The target is the mitochondrial inner membrane protease subunit from Pneumocystis.

Target sequence: MEPIKSFRVMKNLKIFIQMLALVHFVNEKIFEIYPCSGPSMLPTLNVHGDFLGVDKWNGKNGRGCHVGNIIVAIKPGTTNVRIAKRIIGMPGDIVSKDPLVNSPEFIKVPEGHVWIMGDNLTHSLDSRSYGPVPMALIKGKVVCRVLPSFKWLNNGLSLSSKIAN

Starting minibinder sequence: MSLINKKKEEPYGYRWVIEGGDPPIYGYLPPSYKPKSDEEIIEIMKELQKEVLEEEGIEDPVIIRMRPSDPELEKLEEN

Co-folded model of the target and the binder:
């Protein structure tokens, strides 16, 4: 009686530890859920309460990213501040710097960099302020919103200058 | 001379896209428009912006993007 019950407890503990190790590995290498806040991605993302599904396998260092993808990166000039923005230009692209200014200013995106902007153009601190972002700062590609409700995120450009805070 | 709706000529040098409008407007620069420098590309993009905003009547913010033609990348971006 006791040996059988003790064996089942040990087996369940082993499975539980293996599950924890699997979850840890997935979060480190493949996919992570990140909390997101701020108005910069309105209306695509809410100001509060969003949890983003991030593909680290295909998105780290911009490896599998293209124009229109939303990425999570380290904010330039910081060590640990994370941002979520949309890629506007990939290396070698010549892109308009600021769609809000009726000015024909353009930049060629340097190799190893991306040009990023928030969907809420009037309330986003992005490449218009800190320039092209090194791809090494990209931590993953945002593919979905998991909470408060599941939604696949559109990879197309969706820019707005009309959203009030 | 209008740059909007230029026919794709092979071989071609550059594809341009004007995004933010609905639908996106794009076209190709023929080999005879082979810019020698980034400054020439930028002048072409200024003319595209002017033509699109004035002739198409687009008043919303737009992104103008130009790169060398790459058919594989173009298919990927269209999906």
């Amino acid at each position: 009686m006791e040996p059988i019950k003790s064996f089942r407890v040990m087996k369940n503990l082993k499975i539980f530890i293996q599950m924890l190790a699997l979850v840890h590995f997935v979060n480190e290498k493949i996919f992570e859920i990140y909390p997101c806040s701020g108005p910069s991605m309105l209306p695509t993302l809410n100001v509060h309460g969003d949890f983003l599904g991030v593909d680290k396998w295909n998105g780290k260092n911009g490896r599998g990213c293209h124009v229109g993808n939303i990425i999570v990166a380290i904010k330039p000039g910081t060590t640990n501040v994370r941002i979520a923005k949309r890629i506007i230009g990939m290396p070698g692209d010549i892109v308009s710097k600021d769609p809000l200014v009726n000015s024909p200013e353009f930049i060629k995106v340097p190799e190893g960099h991306v040009w990023i902007m928030g969907d809420n153009l009037t309330h986003s601190l992005d490449s218009r302020s800190y320039g092209p972002v090194p791809m090494a700062l990209i931590k993953g590609k945002v593919v979905c919103r998991v909470l408060p409700s599941f939604k696949w995120l559109n990879n197309g450009l969706s820019l707005s200058s009309k959203i009030a805070n | 001379m209008s740059l909007i709706n230029k026919k794709k000529e092979e071989p071609y040098g550059y594809r341009w896209v004007i995004e933010g409008g609905d639908p996106p407007i794009y076209g190709y620069l023929p080999p005879s428009y082979k810019p020698k420098s980034d400054e020439e590309i930028i002048e072409i993009m200024k003319e595209l912006q002017k033509e699109v905003l004035e002739e198409e009547g687009i008043e919303d913010p737009v992104i103008i993007r130009m790169r060398p033609s790459d058919p594989e990348l173009e298919k990927l971006e269209e999906n």

All structures and binding effects described here are computed rather than measured.

The first mutant of the binder, M45W, ranks worse than the starting design. M45 lies in the binder's first helix and rests against the target's I94 and F106. With tryptophan there, the complex cannot be modelled reliably. The indole ring may be too bulky for a site that suits a flexible methionine, and the starting design remains the incumbent.

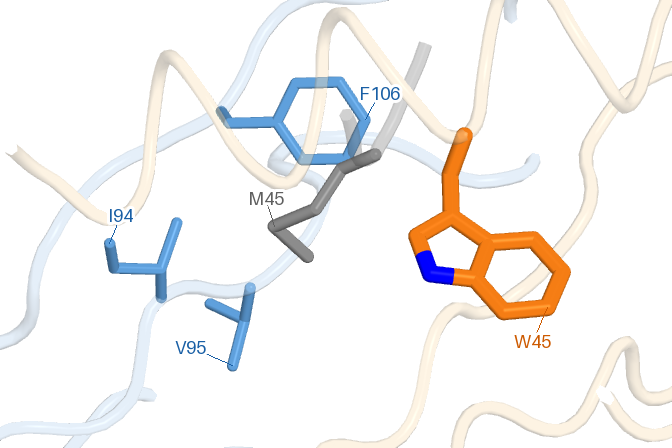
M45W laid onto the earlier pose, with the old side chain gray, the new one orange, and target residues I94, V95 and F106 blue. Dashes in these pictures mark polar contacts in a single prediction; the text goes by what most predictions agree on, which may be fewer bonds.

With E19Y, in the binder's first strand, predicted affinity rises. Both side chains contact the target's L157, but an aromatic ring is plausibly a better partner for leucine than a charged carboxylate. The binder also shifts, bringing its D38 against the target's I94 and its R65 into a salt bridge with the target's D93. This mutant becomes the incumbent.

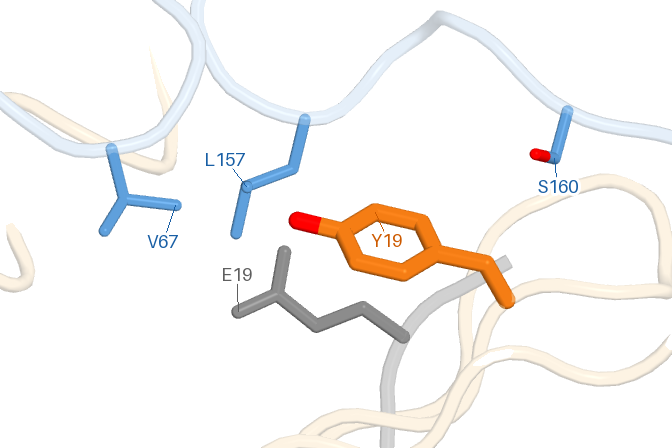
E19Y with target residues V67, L157 and S160.

Q49Y is predicted to diminish binding sharply. The glutamine, in the first helix, lies against the target's P104, whereas the tyrosine mutant has no dependable placement on the target. A large, rigid ring may not fit here, and Q49 stays.

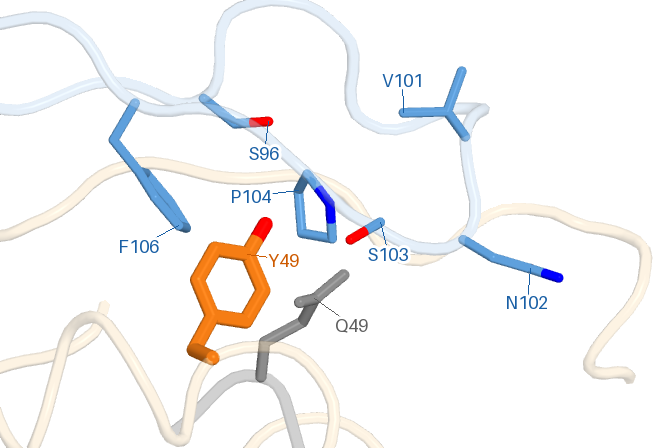
Q49Y with target residues S96, V101 to P104, and F106.

The loop change D22Y ranks worse. The aspartate has no stable contact, while the tyrosine reaches the target's D119 as the binder moves. The binder's Y19 and P24 gain contacts with the target's I88 and R86, but its third strand loosens: I64 and M66 lose their backbone pairing with the target's S96 and I94, and R65 leaves the target's V95. These losses probably outweigh the gains, and the change is dropped.

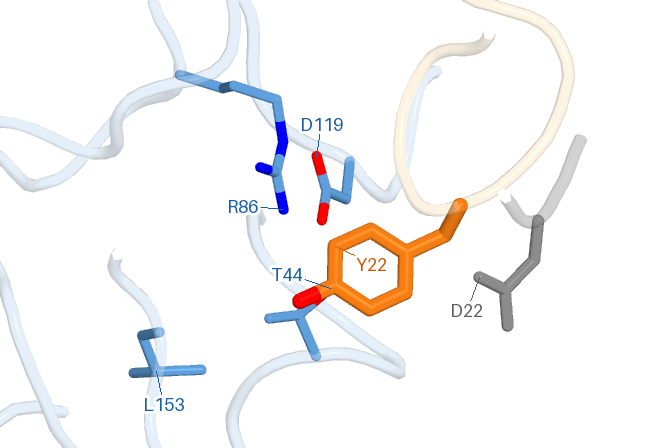
D22Y, with the old binder laid onto the new pose, and target residues T44, R86, D119 and L153.

Predicted affinity falls steeply with M45D. Methionine covers the target's I94 and F106, and without it no trustworthy complex emerges. Aspartate is short and charged, so it would probably leave this hydrophobic patch poorly covered and be costly to bury. The incumbent stands.

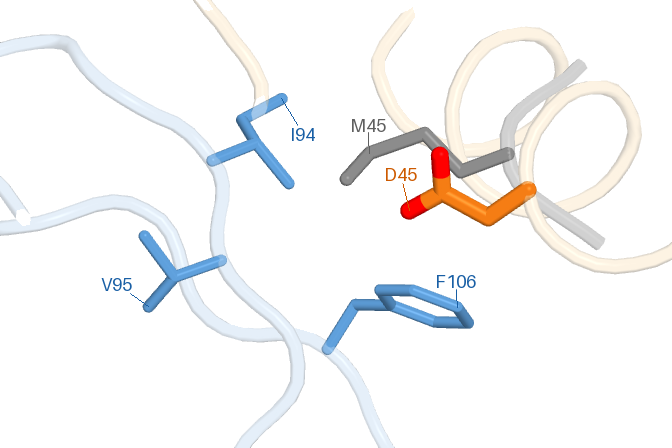
M45D laid onto the earlier pose, beside target residues I94, V95 and F106.

The double mutant V17L/M45I ranks far worse and is set aside. In the incumbent, V17 of the first strand touches the target's L157, and M45 meets the target's I94 and F106; the mutant's binding geometry is uncertain. Leucine adds bulk and isoleucine branches close to the backbone, so either could disturb the fit despite being hydrophobic. Their effects cannot be separated.

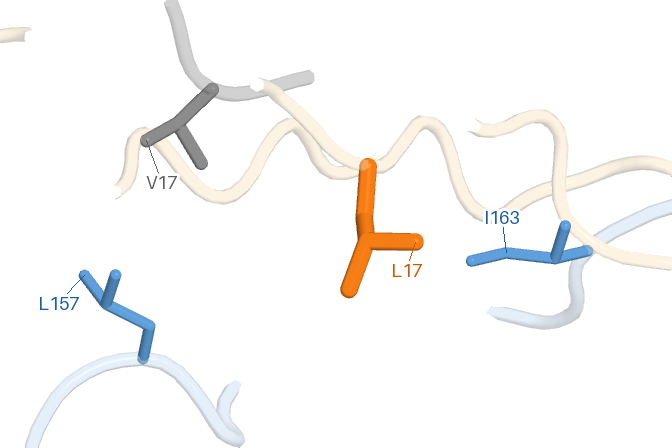
V17L laid onto the earlier pose, beside target residues L157 and I163.

D60Y, in the loop before the binder's third strand, is predicted to boost binding. The aspartate only grazes the target's K162, and the tyrosine has no consistent partner. The binder shifts, and its D38 loses contact with the target's I94. These contacts do not explain the gain, but Y60 joins Y19 in the incumbent.

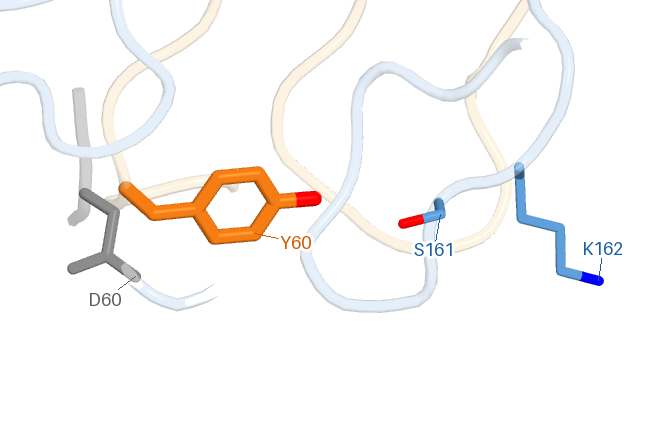
D60Y with target residues S161 and K162.

I41V leaves predicted affinity about the same. Either side chain reaches the target's I94 from the first helix, and the binder's I63 picks up a contact with the target's L159. The extra carbon of isoleucine appears dispensable, though with no clear gain I41 is retained.

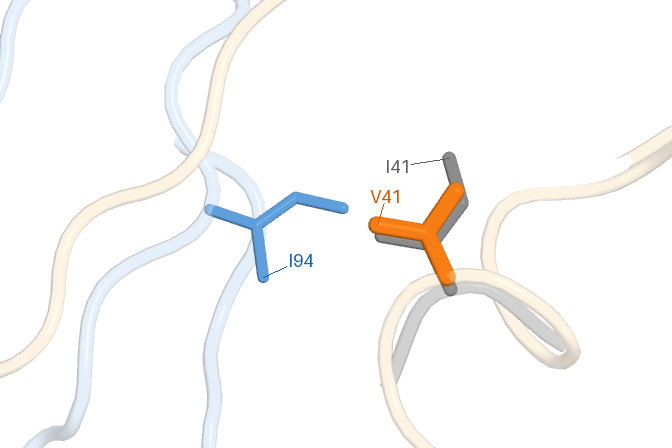
I41V with target residue I94.

I64M, in the third strand, ranks better. The backbone hydrogen bonds to the target's S96 persist, and the methionine side chain now also reaches the target's F106. Its longer, flexible chain probably adds hydrophobic contact with the ring at no cost to strand pairing. M64 is carried forward.

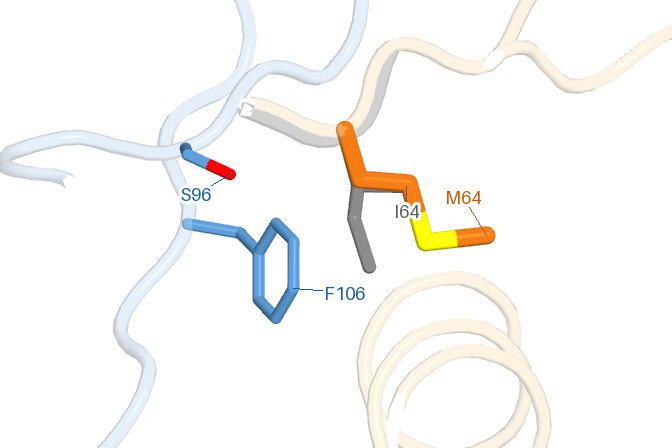
I64M with target residues S96 and F106.

The loop mutant E59T ranks level with the incumbent. Neither glutamate nor threonine engages the target consistently, which suggests that this position contributes little to the interface. E59 is kept.

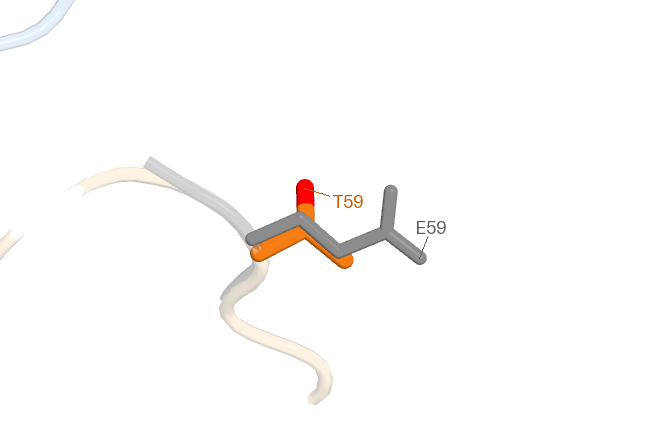
E59T, with no target residue near enough to be drawn.

With R67H, predicted affinity falls a long way. Arginine in the third strand both lies against the target's D93 and forms a salt bridge with it; histidine keeps only the contact. The binder shifts, and its Q49 settles against the target's P104. Histidine is shorter and mostly uncharged at neutral pH, so the missing charge pair is the likely cause. R67 remains.

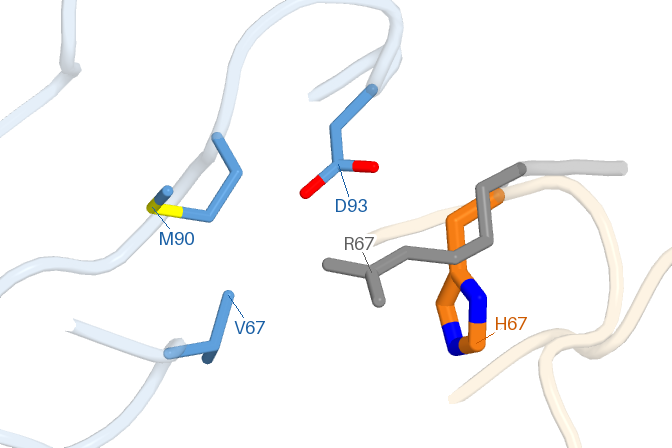
R67H with target residues V67, M90 and D93.

D22L/R65V is predicted to diminish binding. In the loop, leucine gives up the aspartate's marginal contact with the target's S158. In the third strand, valine still meets the target's D93 and V95 but, unlike arginine, misses V67. As the binder moves, its Y19, Y26 and D38 gain contacts with the target's I88, L159 and I94, respectively. However, its I63 leaves the target's I88, and its M64 loses both a hydrogen bond to the target's S96 and the contact with F106. A loosened strand may again be responsible, although neither change is tested alone, and neither is kept.

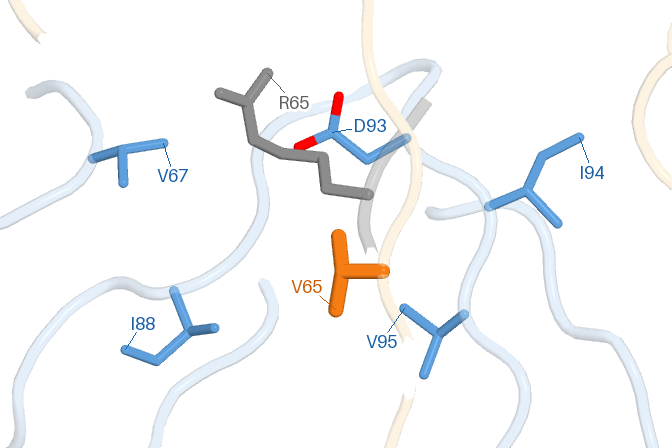
R65V with target residues V67, I88, D93, I94 and V95.

D38T makes little difference to predicted affinity. Threonine in the first helix still touches the target's K108 but cannot form the aspartate's salt bridge, and the binder's I42 loses contact with the target's I94. This charge pair seems to matter much less than the one made by the binder's R67. The incumbent keeps D38.

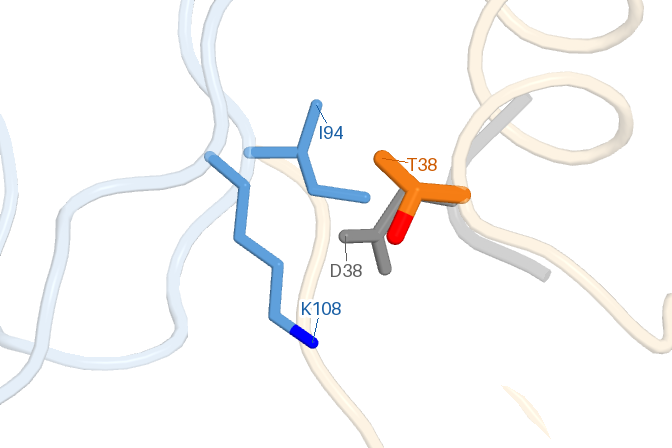
D38T with target residues I94 and K108.

Predicted affinity rises with I4K/Q49L. Binder position 4, in a loop, has no lasting target contact in either form. At position 49, a glutamine that only brushes the target's S96, P104 and F106 gives way to a leucine seated against P104. The binder's Y60 also now meets the target's V101 and N102, hydrogen bonding to the latter's backbone. Leucine suits the nonpolar proline ring, but its contribution is not isolated from that of I4K. Both changes enter the incumbent.

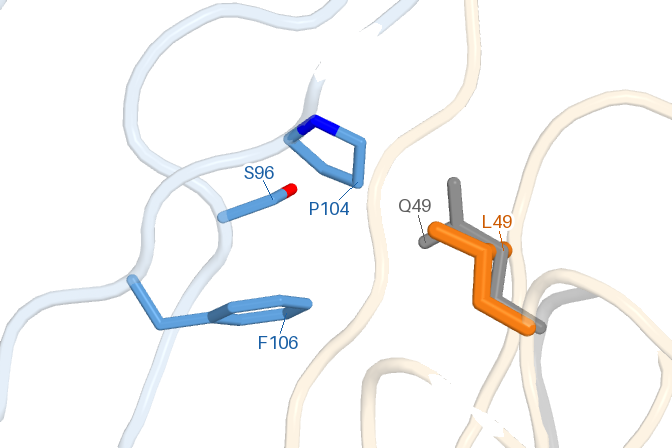
Q49L with target residues S96, P104 and F106.

L49K/Y60L ranks worse. Lysine trades the contact with the target's P104 for a hydrogen bond to the backbone of neighbouring S103, while the binder's K46 takes up contact with P104. Leucine at position 60 stays against the target's V101 and N102 but lacks the tyrosine's hydrogen bonds to N102. Either loss could account for the result, and the incumbent is unchanged.

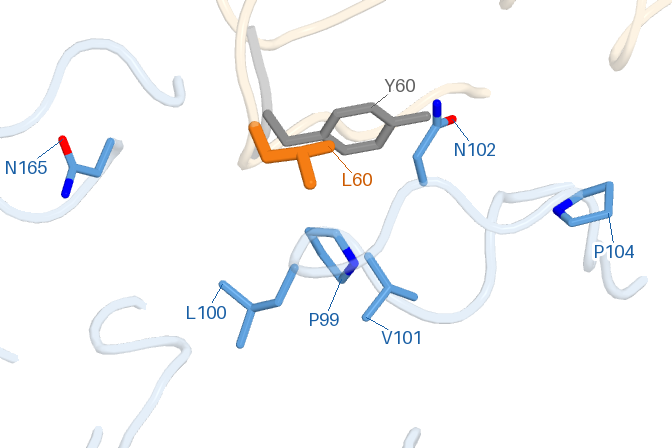
Y60L with target residues P99 to N102, P104 and N165.

I42L/L49K is predicted to diminish binding greatly. In the incumbent's first helix, I42 contacts the target's I94 and F106, and L49 contacts the target's P104; the mutant cannot be placed with any certainty. A reshaped side chain at 42 and a charge at 49 may both disrupt this hydrophobic face. L49K features in both this decline and the previous one but is never tested alone. The pair is discarded.

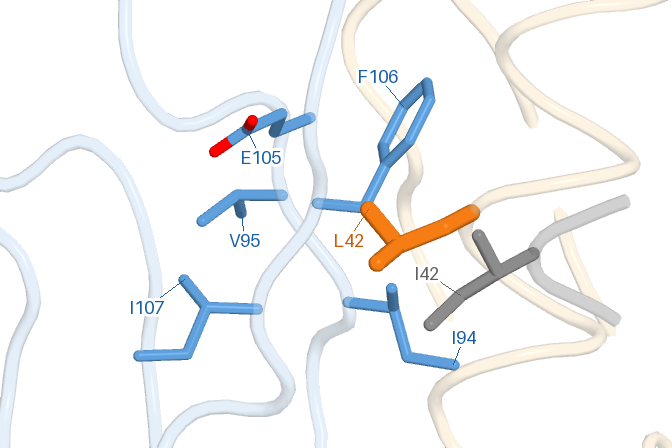
I42L laid onto the earlier pose, beside target residues I94, V95 and E105 to I107.

The best design overall carries I4K/E19Y/Q49L/D60Y/I64M. It ranks far better than the starting design, and its interface is predicted with confidence.

Final sequence: MSLKNKKKEEPYGYRWVIYGGDPPIYGYLPPSYKPKSDEEIIEIMKELLKEVLEEEGIEYPVIMRMRPSDPELEKLEEN

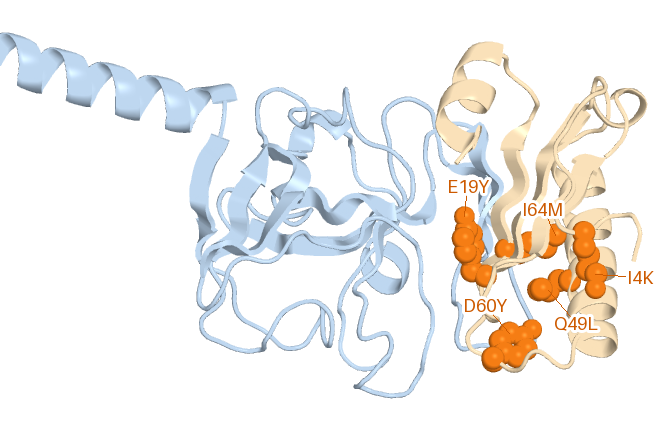
The whole final complex, with the target pale blue, the binder pale orange, and side chains that differ from the start as orange spheres.

The predictions favor a binder that pairs a strand with the target's I94 to S96 segment and covers the adjacent hydrophobic patch with a helix. In the binder's strand, M64 and M66 supply backbone hydrogen bonds, methionine at 64 also reaches the target's F106, and I63 sits among the target's I88, P99, M117 and L159. Arginines at binder positions 65 and 67 form salt bridges with the target's D93, with the clearer evidence for a long, positive side chain at 67.

On the binder's helix, the favored residues are I42 and M45 over the target's I94 and F106, and leucine at 49 against the target's P104. Tyrosine is preferred to an acidic residue at binder position 19, beside the target's L157, and at 60, which in the final model meets the target's V101 and N102. Binder positions 38, 41 and 59 tolerate the smaller side chains tried. The predictions disfavor a bulky or charged replacement for the binder's M45, a large ring or possibly a lysine at 49, loss of the arginine at 67, and new peripheral contacts that come at the expense of strand pairing.